# Side-chain replacements in a nanobody against phosphoribosyl-ATP pyrophosphatase

The surface this nanobody covers on phosphoribosyl-ATP pyrophosphatase from Methyloceanibacter is mostly helical. It offers a cluster of acidic side chains, a pair of lysines, and a patch where two tyrosines and a leucine provide nonpolar surface. Every structure and binding effect described here is inferred by computation, not observed in an experiment.

Target sequence: MSKNALDRLAATIRERRTEAADKSYTRQLLDDPIKSAKKVGEEGVEVAIAATAQDRNALLQESADLLYHFLVLLESRNIALDEVCEVLEQRMGTSGLARDKGPAG

Starting nanobody: EVQLVESGGGLVQAGGSLRLSCAASGFTVSRHIMGWYRQAPGKQRVVVASITDDDPTKYPDSVKGRFTISRDNAKNTVYLQMNSLKPEDTAVYYCAKLEPPNNNVVHWGQGTQVTVSS

Co-folded model of the target and the binder:
């Protein structure tokens, strides 16, 4: 369920590339990688604040904000979420042989 | 918990002015798209102002030049300055938090009544 939401969000963000900039905040962010990068940093700080000084719902909301802006930043630089996931998968198979054996059940 | 509390509504003569306030809690207004909407009796809620996190503002032609949205980030508050009020501006005014990518309203305030008498 939540994994599917990230994939759907990434697809939605990509679709916003073709919308008019005056009608789409996401399109404006896609056209401005510097602003998009700034938003990721800001939301990261807000997640930390929510985790240390606010409640569970605040942390959920700030985490959702961060994930949205992170996916926009990736798209603004033509990086698919799957490329980041591939880096993570390689790291998780760090024994040198683990990835070639496939996932252990 | 996200809360939006509007205030500043009331009865005003045509040609007069009002300033609405929206005190927000549970999130930071400067980091989100905020809007003011209004709903006249029997009508749909319609946007009358929006402001983005970089302060660009948008208004429909019916209120452009008369209404101004702004915010005070230190007070976590959004304002709607309404000038040259007309009887057709009579409505319940709602503060709203919008979320990308669809910019749909995800939180509404309870609303404040504005009545403009002729």
């Amino acid at each position: 369920m939540s994994k599917n939401a990230l994939d759907r969000l990434a697809a939605t963000i990509r679709e916003r590339r073709t919308e008019a900039a005056d009608k789409s905040y996401t399109r404006q962010l896609l056209d401005d990688p510097i602003k998009s990068a700034k938003k990721v940093g800001e939301e990261g700080v807000e997640v930390a604040i929510a985790a240390t000084a606010q409640d569970r719902n605040a942390l959920l909301q700030e985490s959702a904000d961060l994930l949205y802006h992170f996916l926009v930043l990736l798209e603004s630089r033509n990086i698919a979420l799957d490329e980041v996931c591939e880096v993570l998968e390689q790291r998780m198979g760090t024994s040198g042989l683990a990835r070639d054996k496939g996932p252990a059940g | 918990e996200v809360q939006l509390v509007e205030s500043g509504g009331g009865l005003v003569q045509a040609g007069g002015s009002l300033r609405l306030s929206c005190a927000a809690s549970g999130f930071t207004v400067s980091r989100h798209i905020m809007g003011w909407y209004r709903q006249a009796p029997g009508k749909q809620r319609v946007v009358v102002a929006s402001i983005t996190d970089d302060d660009p503002t948008k208004y429909p032609d019916s209120v452009k030049g008369r209404f101004t949205i702004s915010r005070d980030n230190a007070k976590n508050t959004v304002y709607l300055q309404m000038n040259s009020l007309k009887p057709e501006d009579t409505a319940v005014y709602y503060c709203a938090k919008l979320e990308p990518p669809n910019n749909n309203v995800v939180h509404w305030g309870q609303g404040t009544q504005v009545t403009v008498s002729s």

Residues are numbered sequentially along each chain, without an antibody numbering scheme. At the start, the binder's CDR1 loop faces the acidic cluster, CDR2 meets target Lys35 and Lys39, and CDR3 reaches target Leu9, Arg16 and Tyr68. All three loops touch target Tyr25. Each mutant is made from, and compared with, the working design, meaning the best sequence so far.

## Asp53Gln

With Asp53Gln in CDR2, the modelled interaction gets weaker. The binder's aspartate forms salt bridges with target Lys35 and Lys39, and both rests against and hydrogen-bonds to target Tyr25. Glutamine is longer and neutral, so losing the charge pairing is a likely cause, although the mutant cannot be placed reliably on the target. Asp53 stays.

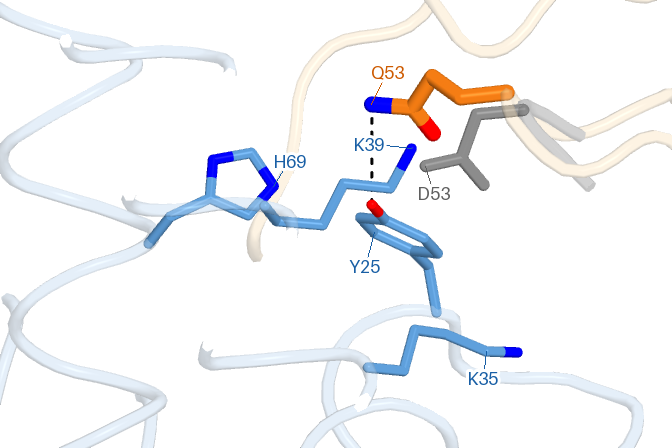
Asp53Gln beside target Tyr25, Lys35, Lys39 and His69, with the old side chain gray, the new one orange and target residues blue. The close-ups each come from a single predicted structure, whose polar contacts are dashed; the text goes by what most predictions agree on, which may be fewer bonds.

## Asp54Leu

The neighboring replacement, Asp54Leu, ranks worse and is dropped. Binder Asp54 lies along target Lys35 and forms a salt bridge with it. Leucine could in principle touch the lysine's hydrocarbon stem, but it offers nothing to the charged tip. No dependable pose emerges to confirm this explanation.

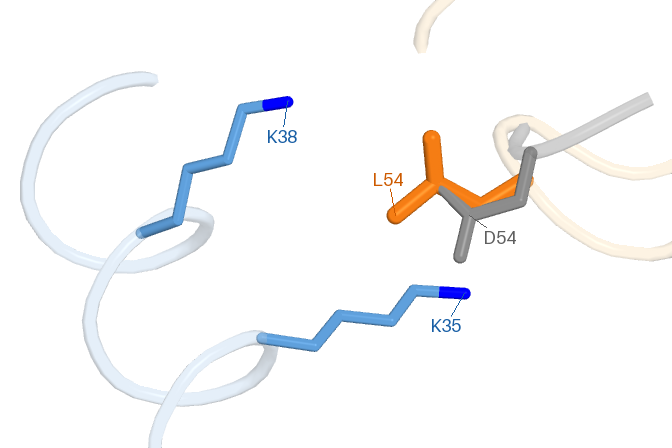
Asp54Leu laid onto the earlier design's pose, with target Lys35 and Lys38.

## Asn103Arg

Asn103Arg, in CDR3, lowers predicted affinity. The original asparagine only grazes target Tyr25, so there is little contact to lose, and the arginine's position is uncertain. The contacts do not explain the result, though a long, charged side chain may be awkward to accommodate here. The working design is unchanged.

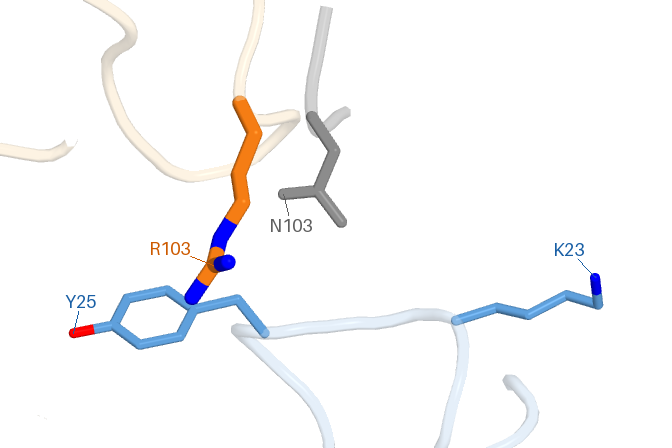
Asn103Arg with target Lys23 and Tyr25.

## Ile33Val

Computed binding goes down with Ile33Val in CDR1. The binder's isoleucine sits against the ring of target Tyr25. Valine keeps the branched, nonpolar character but is one carbon smaller and may reach the ring less well, a tentative reading since the mutant has no trustworthy pose. Isoleucine is retained.

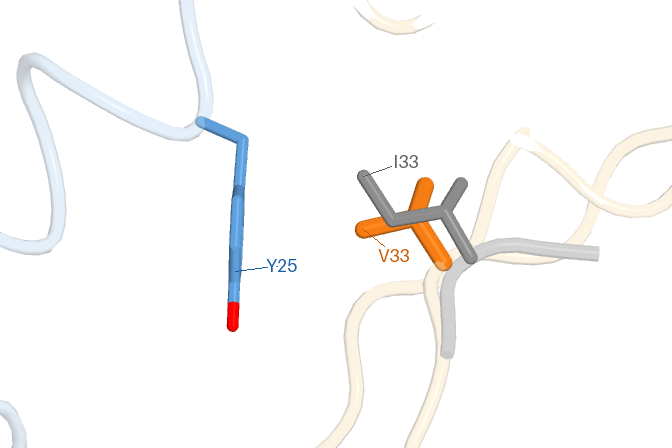
Ile33Val with target Tyr25.

## His32Lys

His32Lys is predicted to destabilize the complex. The CDR1 histidine hydrogen-bonds to target Asp65, whereas the lysine mutant settles into no clear arrangement. A positive charge looks attractive beside an acidic cluster, but the compact ring and its hydrogen-bonding geometry may matter more. The starting sequence remains the working design.

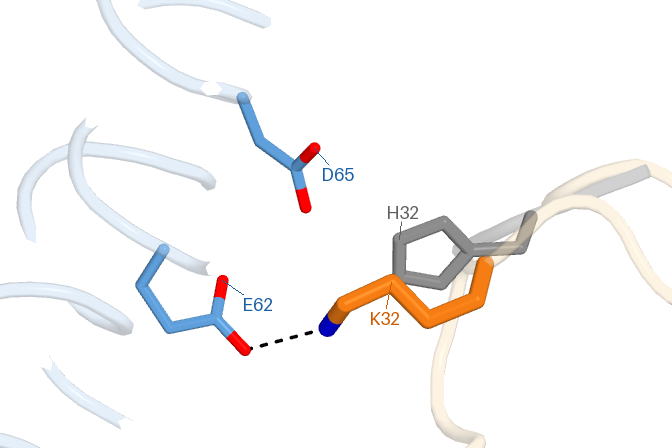
His32Lys with target Glu62 and Asp65.

## Pro56Ile + Asn103Phe

Together, Pro56Ile + Asn103Phe make the modelled interaction stronger, and both enter the working design. In CDR2, proline has no persistent target contact and isoleucine just brushes target Gln28. In CDR3, phenylalanine turns a marginal contact into packing against target Tyr25 and Tyr68.

The gain comes even though binder Arg31 loses its salt bridges to target Glu43, Glu62 and Asp65. Aromatic packing is a plausible source, but neither replacement is tested alone, so the credit belongs to the pair.

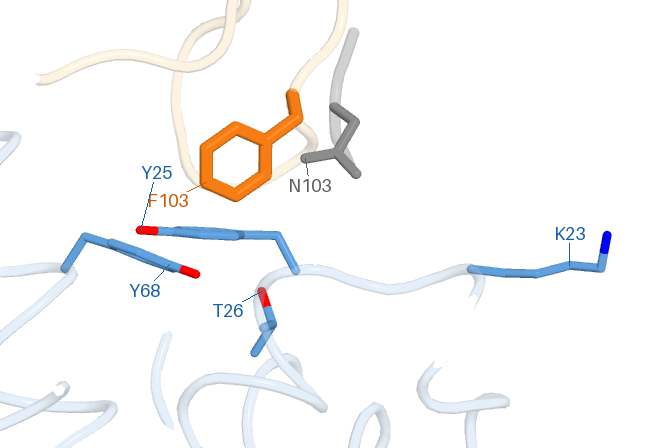
Asn103Phe with target Lys23, Tyr25, Thr26 and Tyr68.

## Lys58Asn

Lys58Asn ranks about level with the working design and is not adopted. The CDR2 lysine hydrogen-bonds to the backbone of target Asp22, which the shorter asparagine scarcely reaches. Binder Asp53 also stops packing against target Tyr25. The hydrogen bond seems to contribute little, perhaps because water can readily replace it on a target loop.

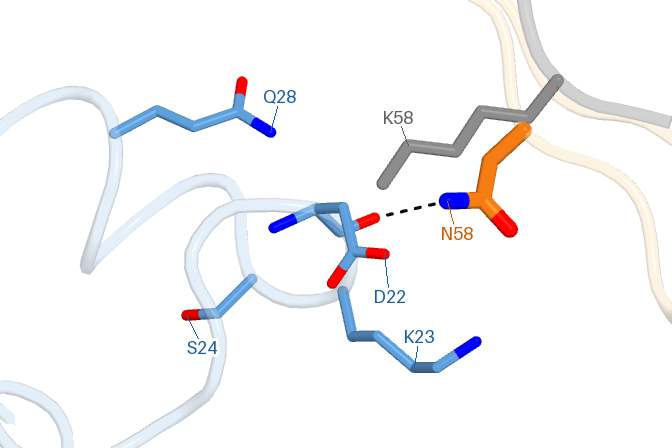
Lys58Asn with target Asp22, Lys23, Ser24 and Gln28.

## Pro101Glu

Predicted affinity is higher with Pro101Glu, which is carried forward. Both residues at this CDR3 position lie against target Leu9 and Tyr68 and make a backbone hydrogen bond to target Arg16.

The differences appear elsewhere. The backbone of binder Gly26 gains a hydrogen bond to target Gln54, while binder His32 now packs against target Glu46 and hydrogen-bonds to target Glu62. A close approach of like charges between binder Glu99 and target Asp65 disappears, as does the packing of binder Phe103 against target Tyr68. Removing proline's backbone constraint may let the nanobody seat itself differently.

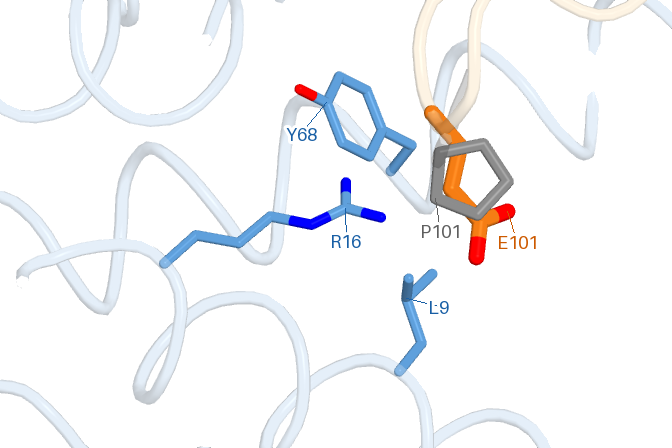
Pro101Glu with target Leu9, Arg16 and Tyr68.

## Ile33Gly + Phe103Asp

The double mutant Ile33Gly + Phe103Asp ranks far worse and is discarded. Both original side chains press against target Tyr25. Glycine removes one altogether, and aspartate puts a small charged group in place of the other. Stripping nonpolar cover from the tyrosine would fit the large drop, but the pose is unreliable and the two effects cannot be separated.

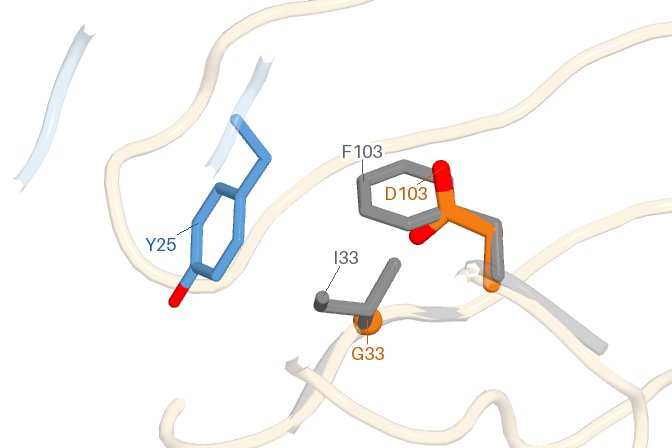
Ile33Gly + Phe103Asp laid onto the earlier design's pose, with target Tyr25.

## Gly26Ala + His107Phe

Computed binding goes up with Gly26Ala + His107Phe, and the working design takes both. In CDR1, alanine gives up glycine's backbone hydrogen bond to target Gln54 and only skims target Ile49, while nearby binder Thr28 gains a hydrogen bond to target Glu46. In CDR3, histidine's faint contact with target Asn57 gives way to phenylalanine packing against target Gln61.

Even a polar residue such as glutamine offers surface for a ring to lie on. That packing, an adjustment of CDR1, or both could account for the improvement.

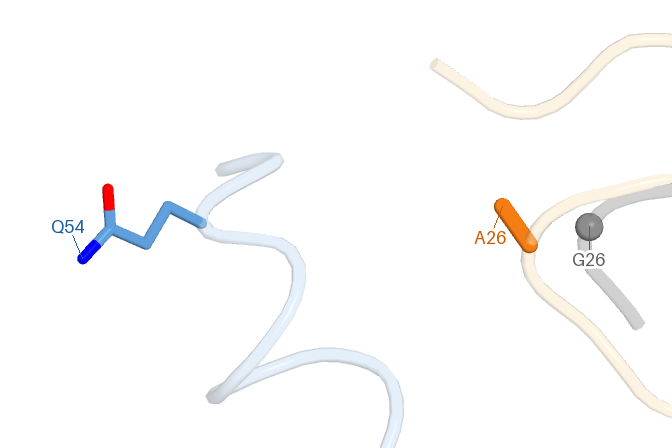
Gly26Ala with target Gln54.

## Thr28Tyr + Pro100Ile

Thr28Tyr + Pro100Ile makes the modelled interaction much weaker, so neither is kept. Binder Thr28 supplies the hydrogen bond to target Glu46, and binder Pro100 nestles among target Tyr25, Asp65, Tyr68 and His69. Tyrosine may be too large for the first site, or branched isoleucine the wrong shape for the second. With paired replacements and no credible pose, the cause stays open.

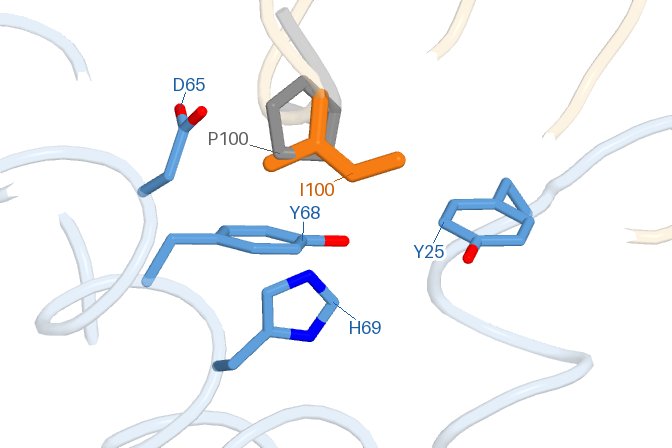
Pro100Ile with target Tyr25, Asp65, Tyr68 and His69.

## Pro100Ser

On its own, Pro100Ser gives far lower predicted affinity. Proline's ring fits against target Tyr25, Asp65, Tyr68 and His69, while the serine mutant cannot be positioned with confidence. A small polar side chain probably leaves this largely aromatic site poorly filled, and it may also loosen CDR3. Proline stays.

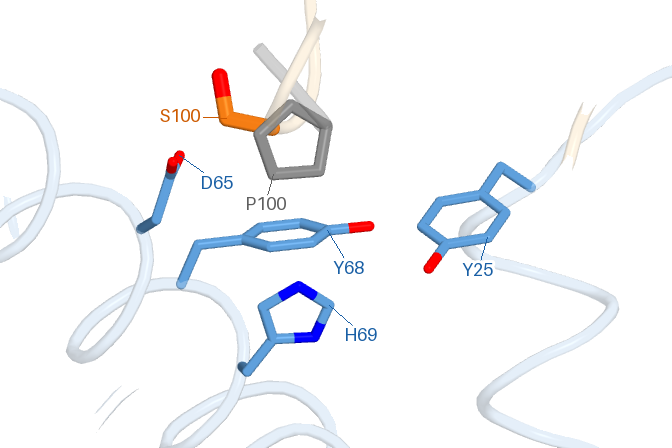
Pro100Ser with target Tyr25, Asp65, Tyr68 and His69.

## Glu101Leu

Glu101Leu is predicted to stabilize the complex and joins the working design. Leucine preserves the packing against target Leu9 and Tyr68 and the backbone hydrogen bond to target Arg16, although binder Pro100 loses its packing against target His69.

Since the partners at position 101 are the same, the likely difference is chemical: leucine suits nonpolar neighbors without the cost of drawing a charge out of water. Like glutamate, it also lacks the backbone constraint of the original proline.

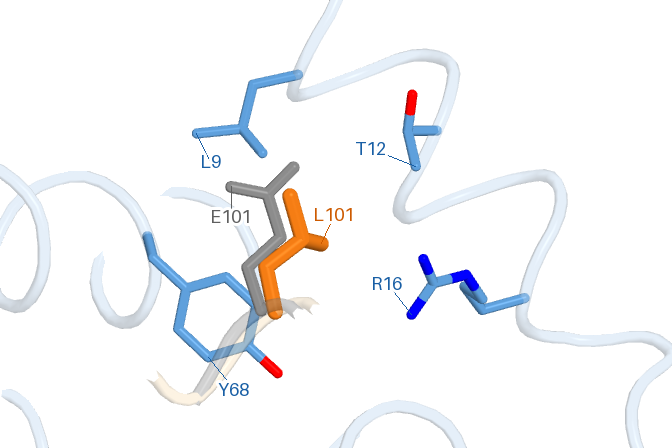
Glu101Leu with target Leu9, Thr12, Arg16 and Tyr68.

## Lys58Asp

Reversing a charge with Lys58Asp leaves computed binding essentially unchanged. The hydrogen bond to the backbone of target Asp22 goes, and the new aspartate finds no lasting partner. Taken with the asparagine mutant, this suggests a tolerant position. The working design keeps lysine.

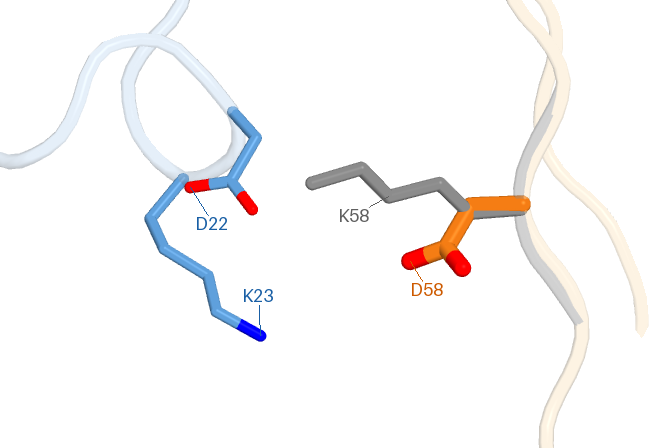
Lys58Asp with target Asp22 and Lys23.

## Glu99Asp

Glu99Asp, which shortens a CDR3 side chain, ranks worse and is set aside. Glutamate lightly touches target Asp65, and aspartate makes no consistent contact. Elsewhere, binder Thr28 loses a backbone hydrogen bond to target Glu46, and binder Arg31 and His32 lose packing against target Glu42 and Glu62, respectively.

New packing of binder Val2 against target Ala58, and of binder Leu101 against target Thr12, apparently does not compensate. The effect may be indirect, acting through the way CDR1 sits.

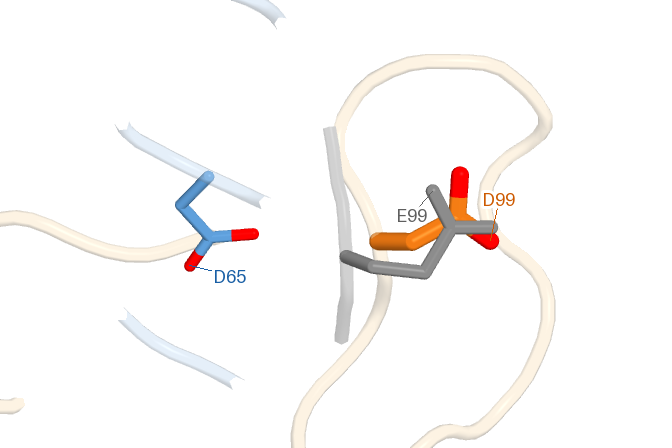
Glu99Asp with target Asp65.

## Pro100Phe

Predicted affinity holds about steady with Pro100Phe, so proline is retained. Phenylalanine keeps the contacts with target Tyr25, Asp65 and Tyr68 and extends to target Lys39, Glu43 and His69. Meanwhile, binder Thr52 loses its packing against target Tyr25, and binder Lys58 its hydrogen bond to target Asp22.

An aromatic ring appears to fill this site in a way serine cannot, but its wider reach may be offset by small shifts in CDR2.

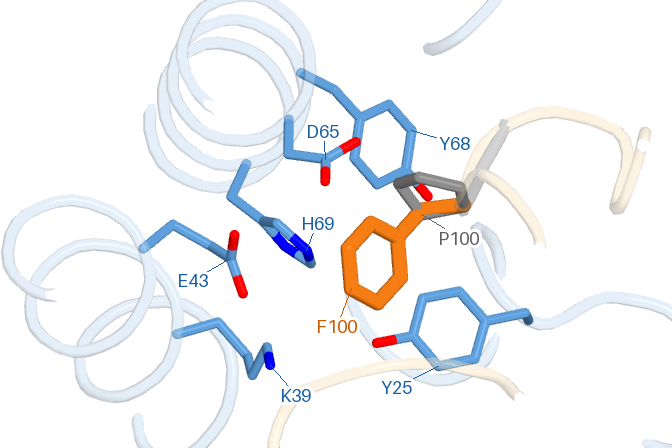
Pro100Phe with target Tyr25, Lys39, Glu43, Asp65, Tyr68 and His69.

## His32Tyr

The modelled interaction weakens with His32Tyr. Either ring packs against target Glu46 and Glu62 and hydrogen-bonds to the latter. With tyrosine, however, binder Thr28 loses its side-chain and backbone hydrogen bonds to target Glu46, and binder Val2 loses its backbone bond to target Asp55. Binder Ala26 gains a backbone bond to target Gln54. The larger ring may keep its own contacts at its neighbors' expense, and histidine remains.

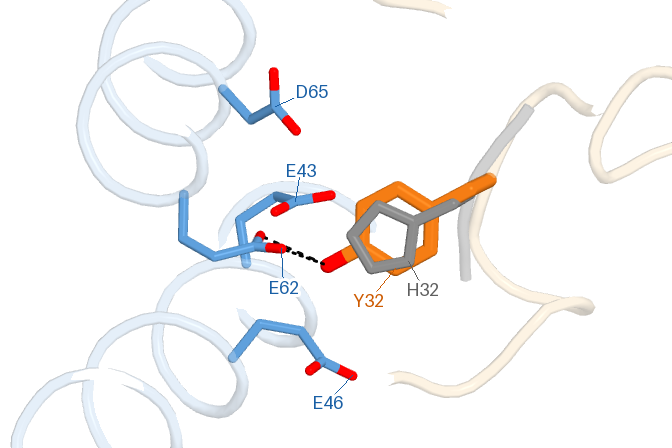
His32Tyr with target Glu43, Glu46, Glu62 and Asp65.

## Ile56Glu + Phe103Asp

With Ile56Glu + Phe103Asp, computed binding falls steeply, and the pair is rejected. Glutamate hydrogen-bonds to target Gln28, which isoleucine hardly reaches, but aspartate abandons phenylalanine's packing against target Tyr25. Binder Thr52 also leaves that tyrosine, and binder His32 loses its hydrogen bond and packing with target Glu62.

Both mutants containing Phe103Asp rank far worse. This points toward a need for nonpolar bulk at that position, though each carries a second replacement.

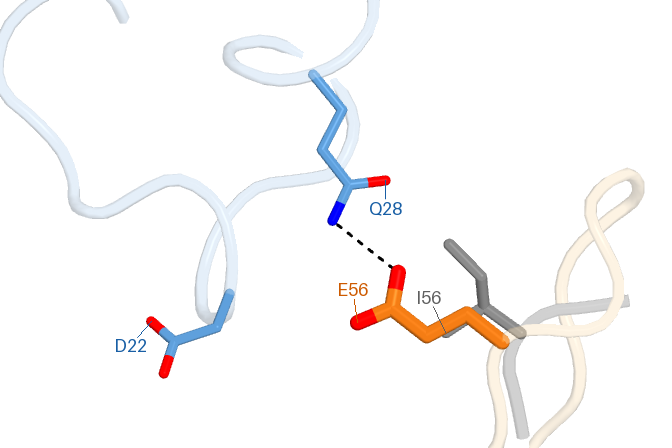
Ile56Glu with target Asp22 and Gln28.

## The final design

The best design overall carries Gly26Ala + Pro56Ile + Pro101Leu + Asn103Phe + His107Phe. It ranks far better than the start, and its interface is predicted with confidence.

Final nanobody: EVQLVESGGGLVQAGGSLRLSCAASAFTVSRHIMGWYRQAPGKQRVVVASITDDDITKYPDSVKGRFTISRDNAKNTVYLQMNSLKPEDTAVYYCAKLEPLNFNVVFWGQGTQVTVSS

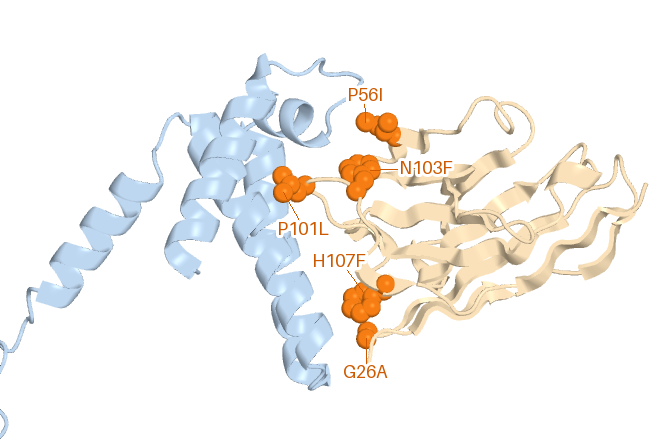
The whole final complex, with the target pale blue, the binder pale orange and the side chains that differ from the start as orange spheres.

## What this target wants from a binder

The predictions favor nonpolar cover over target Tyr25, Tyr68 and Leu9. Binder Ile33, Thr52, Pro100 and Phe103 gather around target Tyr25, while binder Leu101 meets the other two and holds target Arg16 through its backbone. Position 100 does best with a ring, either proline or phenylalanine, and position 101 prefers leucine to glutamate and glutamate to proline. Binder Phe103 and Phe107, the latter lying against target Asn57, Ala58 and Gln61, are favored as members of paired replacements.

Around this patch, the predictions favor aspartates at binder positions 53 and 54, paired with target Lys39 and Lys35, and histidine at position 32 against target Glu46 and Glu62. Binder Thr28, Arg31 and Lys97 also engage those glutamates, though none is tested alone. Binder position 58 tolerates both replacements tried.

The changes to avoid are those that trim the packing around target Tyr25, neutralize binder Asp53 or Asp54, put serine at position 100 or, probably, place a charge at position 103. Even the conservative Ile33Val, Glu99Asp and His32Tyr lower predicted affinity, so a replacement is best judged by its fit and its effect on neighboring loops as well as by its chemical class.